The starting design is an antibody Fv against a DUF2188 domain-containing protein from Actinomycetes. Residues are numbered sequentially along each chain, not by an antibody scheme.

Target: MPGRPDPAGTSEGPAGGAAADAPWTWRYETADGHVTGHSETFDSQSDAETWLGTEFEDLLEHGVDKVTLLEGERVAYGMSLHES

Starting design: VH: QVQLQESGAELMKPGASVKLSCKTSGYTFTEYFIEWLKQRPGHGLEWVGEIIPENGYTKYNEKFKGRATFTADTSSNMAYMQLSSLTTEDSAIYYCARAEIDSIRGMDYWGQGTSVTVSS VL: DIVMTQSPSSLSVSAGEKVTLSCKSSQSLLLFVKNVNFLAWYQQKPGQAPKLLIYGASTRYSGVPDRFTGSGSGTDFTLTISSVQAEDLAVYYCQNYHDTPYTFGAGTKLELK

Co-folded model of the target and the binder:
């Protein structure tokens, strides 16, 4: 059930600040930094975070070790899905 | 040793632009946000915004959007903030700080601050 | 914007006393997945830049003495100094770093009698 974002991003380039149309997504990564996919899009940071709370175990089972929260292409933060 | 060294004090007139610099050393510049903050007596700390030096992506506090511009030069480990259309309310100490991109931590190293005074 | 409300605005205590500083956010700062709050505490001594004390509401930054304890979750947070030292004279700020713009409380000024 993982989201699959479009391969071509639509985010603003450097120095651009237009966030009104920038979707929130999770980028999926392995421990060695290989990107394995993206979630579906969300309208808000809160929605993305709530979604992750229900899906993180499935992501772990499918080999996702780390996720990075994106607003368009801007990184908000990254974190390991493994226990701290 | 991690250091963020900020440029010297600035005396400016209303309507002018100022460009502040933040020279970093002792760490991998591209692994951290550079955060910009404003502090005025009686108004506490305000977040101006941030830049990701590796790709140049920025996020601005809406209060400063259109007047603040961040840039970074990864070849020299320098970050810059330009603030245009200055008013006396821009008189403050401005800090640069770093925050680790791939974690959920705060701003762990700060520059010493740059005093900007705007007066006619 | 998330509003951060600190109390008291100032207090004056004797060395060795325990003090408790309050910080409340207008929205929850809790990340459910990791049970981590996007809440930091900073100490700013006169004439100096702020220094990070606590992140994640309760994790002490490297080199911070264990007399500093962060606690709380969601919207209510506390910084406790178990035995105030002379060098703890400072303004203490809490900070939201979850939603942009990141926002700070107005600060609590700690003075020693």

The heavy chain lies along the target's strands. From CDR-H2, heavy-chain E50 and K59 form salt bridges with target R74 and E71, Y57 hydrogen-bonds to E73, and I52 rests on V75. From CDR-H3, heavy-chain D102 pairs with target K66, and I101 makes a backbone hydrogen bond to G78.

The light chain spans strand and helix. In CDR-L1, light-chain L31, V33, K34 and F38 cover target E49, L52, F56, Y77 and M79, while light-chain H98 in CDR-L3 hydrogen-bonds to Q45 and E49.

Every structure and outcome here is a prediction, with no binding measurements behind it. Each variant is built from and compared with the incumbent, the best design so far.

## Variant 1

With heavy-chain E50L and I52V and light-chain L31D and K34L, the modelled interface deteriorates sharply. No reliable pose emerges, so explanations rest on the old contacts. Leucines cannot reproduce heavy-chain E50's salt bridge to target R74 or light-chain K34's hydrogen bonds to the S80 and H82 backbone. Light-chain D31 would also bring negative charge beside target E49.

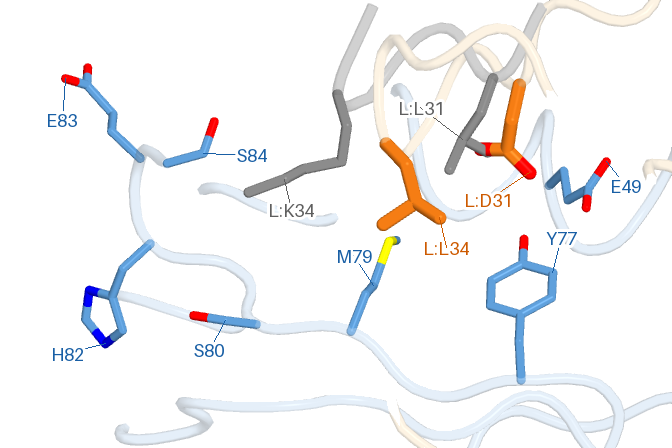
Light-chain K34L and L31D laid onto the earlier pose near target E49, M79, S80 and H82, with old side chains gray, new ones orange and target residues blue. The close-ups each come from a single predicted structure, whose polar contacts are dashed; the description keeps to bonds found in a majority of the models.

## Variant 2

Heavy-chain D102N and light-chain V33I make the modelled interface deteriorate, leaving the pose uncertain. Asparagine lacks the charge that paired with target K66, and isoleucine may crowd the spot where valine meets target L52, F56 and M79. Either could be responsible.

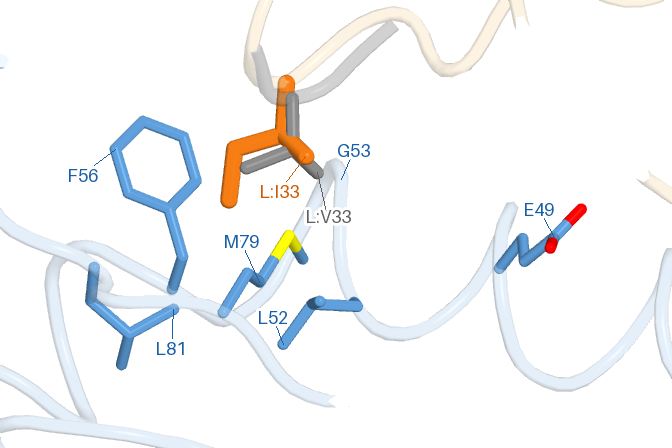
Light-chain V33I beside target L52, G53, F56 and M79.

## Variant 3

Light-chain K34M and T100D come next, and the modelled interface deteriorates. The placement is unreliable. Methionine could still lie against target M79, but lacks lysine's amine for bonding to backbone oxygens. Light-chain T100 only grazed target R74, and any attraction to the new aspartate appears insufficient.

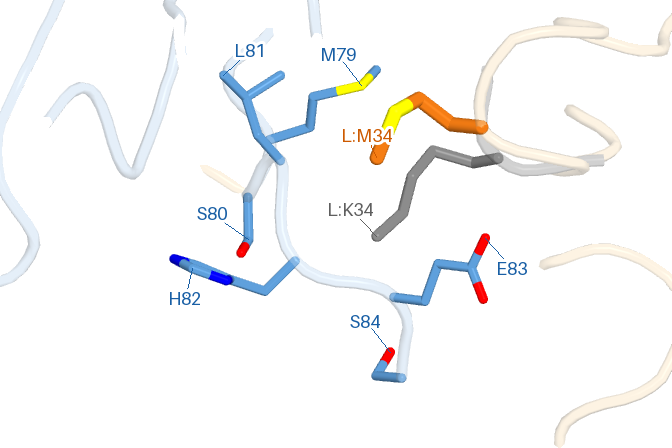
Light-chain K34M near target M79, S80 and H82.

## Variant 4

Given heavy-chain N55D and I104L, the modelled interface improves. The pose shifts, and L104 in CDR-H3 settles against target Y77 and M79, whereas isoleucine had no stable contact. Leucine branches farther from the backbone, which may suit this hydrophobic patch. Heavy-chain residue 55 has no lasting contact before or after, though it cannot be excluded as a cause. Both substitutions enter the incumbent.

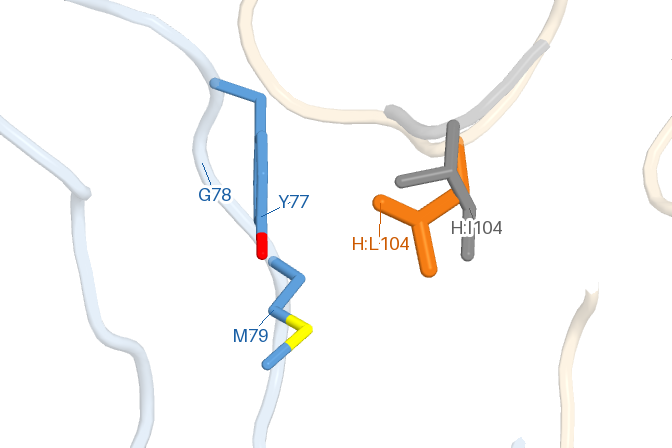
Heavy-chain I104L beside target Y77, G78 and M79.

## Variant 5

After heavy-chain E50D and light-chain K34S, the modelled interface deteriorates. The shorter acid still pairs with target R74. Serine, however, loses the bonds to target S80 and H82 and only brushes M79. Heavy-chain L104 also leaves M79, while light-chain L31 gains Y77. The loss of lysine's reach is the likelier cause.

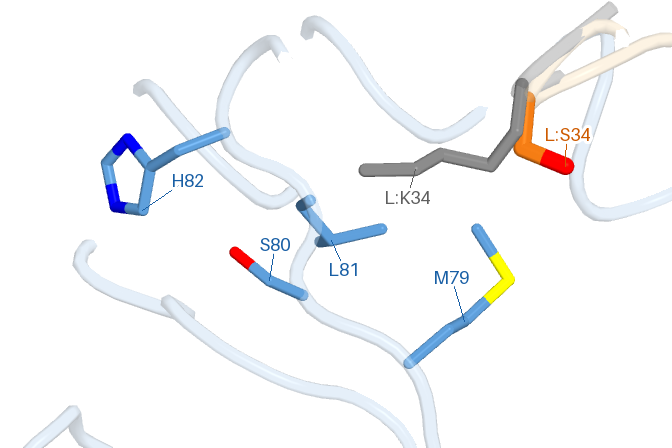
Light-chain K34S near target M79, S80 and H82.

## Variant 6

Pairing heavy-chain Y57W with light-chain F38V makes the modelled interface deteriorate greatly, and no dependable pose remains. Tryptophan is bulkier than tyrosine and may disturb the contacts with target E73 and R74. Valine is probably too short to replace phenylalanine against target Y77.

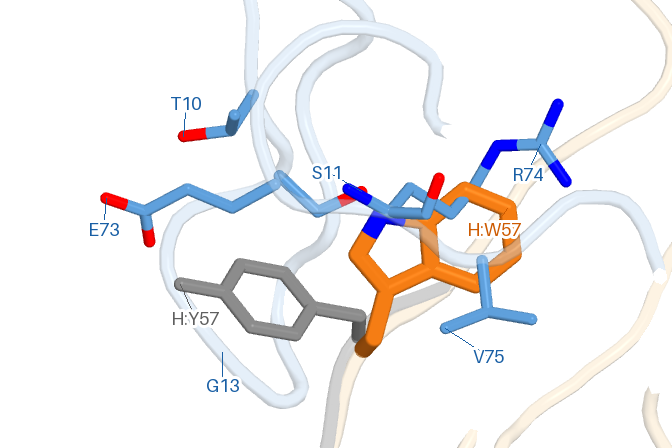
Heavy-chain Y57W laid onto the earlier pose near target E73, R74 and V75.

## Variant 7

Heavy-chain G56M and T58S join light-chain F38L and H98K, and the modelled interface deteriorates severely. The pose is unresolved. Light-chain F38 supplied a ring against target Y77, and H98 bonded to Q45 and E49; their replacements may fit less well. Heavy-chain G56 skimmed target G13 and P14, where methionine adds bulk, and T58 bonded to the G16 backbone. No single cause can be identified.

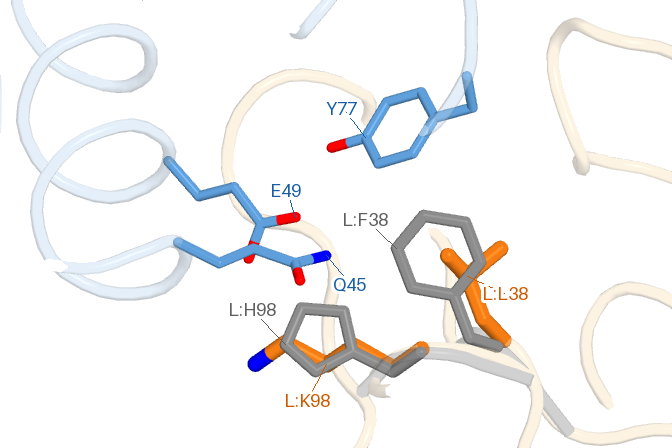
Light-chain H98K and F38L laid onto the earlier pose near target Q45, E49 and Y77.

## Variant 8

With heavy-chain I34M and light-chain D99I, the modelled interface improves. Neither heavy-chain I34 nor M34 engages the target steadily, and light-chain I99 just grazes S46 in addition to Q45. As the pose shifts, light-chain V33 trades target M79 for G53. Removing an acid near the helix bearing target E49 may help, but the contacts explain little. Both substitutions are carried forward.

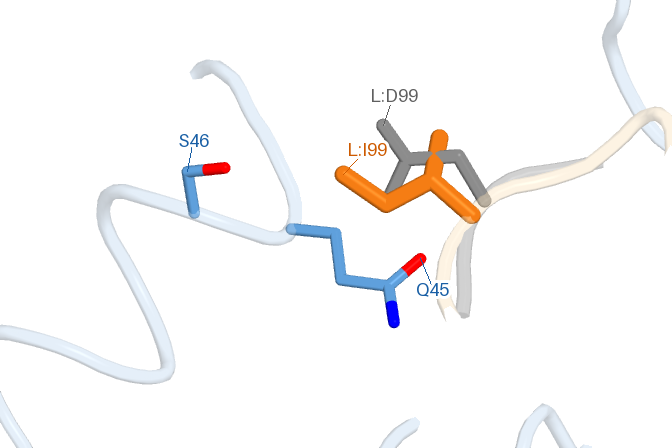
Light-chain D99I near target Q45 and S46.

## Variant 9

Heavy-chain E31K, I52T and Y57K arrive with light-chain Y102F, and the modelled interface improves. In a shifted pose, heavy-chain K57 replaces tyrosine's hydrogen bond to target E73 with a salt bridge and still lies against R74. Heavy-chain T52 loosens the contact with V75, while heavy-chain 31 and light-chain 102 remain without stable partners. The charge pair is a plausible, though not isolated, cause. This variant becomes the incumbent.

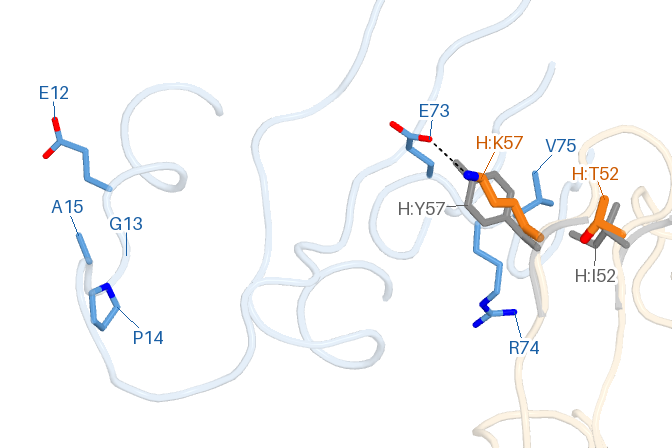
Heavy-chain Y57K and I52T near target E73, R74 and V75.

## Variant 10

Under heavy-chain D55S, T58R and L104V plus light-chain L31M, the modelled interface deteriorates sharply. Heavy-chain S55 loses a faint contact with target E73, R58 puts positive charge near R74, and V104 keeps Y77 but loses M79. Light-chain M31 preserves leucine's contacts with E49 and M79. Gains elsewhere include a backbone bond from heavy-chain S103 to target G78, so the contacts hardly explain so large a decline.

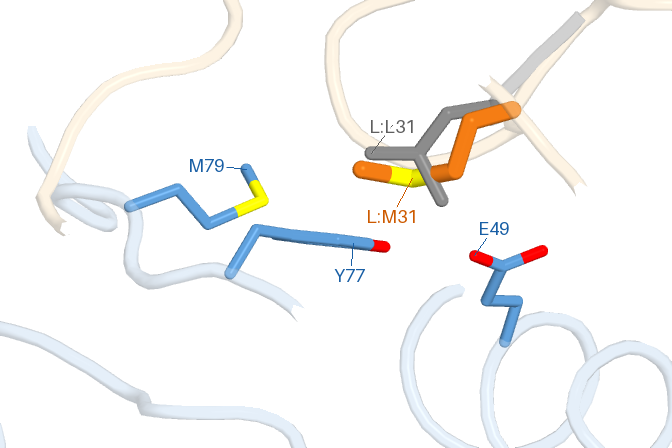
Light-chain L31M beside target E49, Y77 and M79, with the old binder laid onto the new pose.

## Variant 11

Heavy-chain F33P and light-chain I99S make the modelled interface deteriorate greatly. Heavy-chain F33, in CDR-H1, covered target V75 and A76, and proline loses both. The pose shifts, loosening heavy-chain D102 from K66 and L104 from M79, although I101 gains V75. Light-chain 99 merely skims Q45 either way, so the lost ring is the stronger suspect.

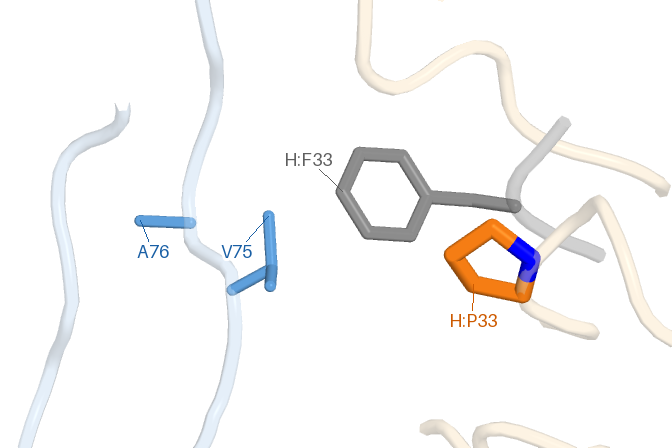
Heavy-chain F33P beside target V75 and A76.

## Variant 12

With heavy-chain F33L and light-chain V33E, the modelled interface deteriorates severely, and the binder cannot be placed reliably. Leucine offers target V75 and A76 less surface than phenylalanine. Glutamate would bring charge into the nonpolar patch of target L52, G53 and F56, a probable penalty.

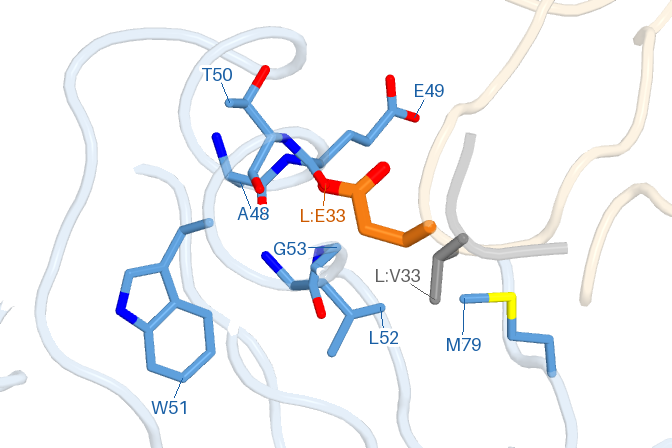
Light-chain V33E laid onto the earlier pose near target E49, L52, G53 and M79.

## Variant 13

Heavy-chain L104K and light-chain I99V leave the modelled interface essentially unchanged, and the incumbent stays. Lysine keeps the contact with target Y77, perhaps through its hydrocarbon stem, but loses M79, suggesting that this contact is dispensable. Valine brushes target Q45 as isoleucine did.

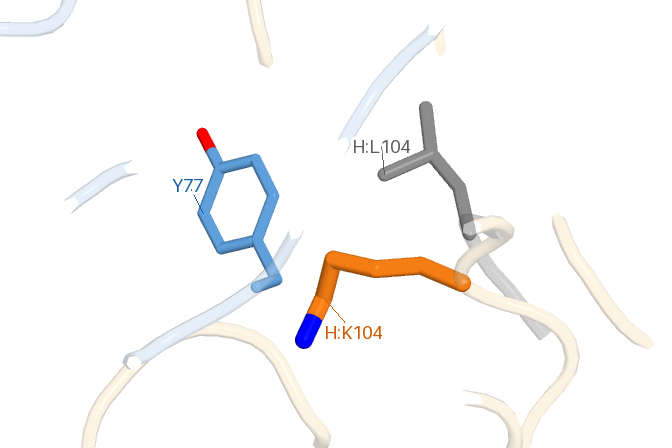
Heavy-chain L104K beside target Y77, with the old binder laid onto the new pose.

## Variant 14

Following heavy-chain K59S and light-chain F38D, the modelled interface deteriorates sharply, with no trustworthy pose. Serine removes a like charge near target R74, but also the salt bridge to E71. Aspartate offers target Y77 a small, charged group in place of a ring. Both losses could matter.

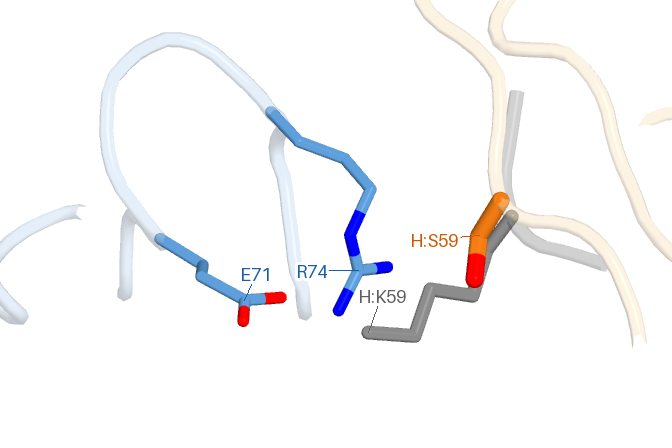
Heavy-chain K59S near target E71 and R74.

## Variant 15

Heavy-chain F33W and K59R combine with light-chain V33I and F38R, and the modelled interface deteriorates greatly. The pose is again uncertain. Tryptophan may crowd target V75 and A76, and isoleucine the helix around G53. Heavy-chain R59 keeps the charge for target E71 but adds bulk beside R74, while light-chain R38 removes the aromatic partner of Y77.

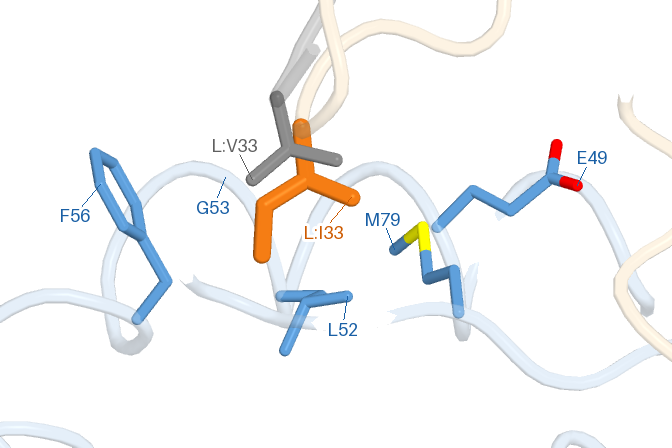
Light-chain V33I laid onto the earlier pose near target L52, G53 and F56.

## What the target wants

The best design is variant 9, whose modelled interface is confidently placed and greatly improved over the start. It carries heavy-chain E31K, I34M, I52T, N55D, Y57K and I104L, and light-chain D99I and Y102F.

Final design: VH: QVQLQESGAELMKPGASVKLSCKTSGYTFTKYFMEWLKQRPGHGLEWVGEITPEDGKTKYNEKFKGRATFTADTSSNMAYMQLSSLTTEDSAIYYCARAEIDSLRGMDYWGQGTSVTVSS VL: DIVMTQSPSSLSVSAGEKVTLSCKSSQSLLLFVKNVNFLAWYQQKPGQAPKLLIYGASTRYSGVPDRFTGSGSGTDFTLTISSVQAEDLAVYYCQNYHITPFTFGAGTKLELK

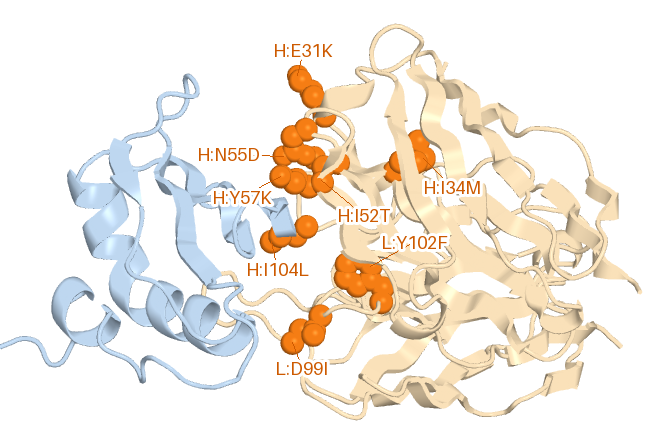
The final complex, with the target pale blue, the binder pale orange and side chains that differ from the start as orange spheres.

Because substitutions always came in groups, preferences at single positions are inferences. Along the strands and the E73 loop, the predictions favor complementary charges: heavy-chain acids at 50 and 102 for target R74 and K66, and lysines at 57 and 59 for E73 and E71. Heavy-chain I101 adds its backbone bond to G78.

They also favor closely fitted nonpolar side chains: phenylalanine at heavy-chain 33 over target V75 and A76, phenylalanine at light-chain 38 against Y77, light-chain L31 beside M79, and compact light-chain V33 on the helix. Heavy-chain 104 accepts leucine or lysine against Y77. Light-chain K34 and H98 provide hydrogen bonds at the target's tail and helix.

The predictions argue against replacing either phenylalanine or light-chain K34, removing the salt bridges, enlarging light-chain V33, or placing acids at light-chain 31 and 33, near target E49 and the nonpolar patch.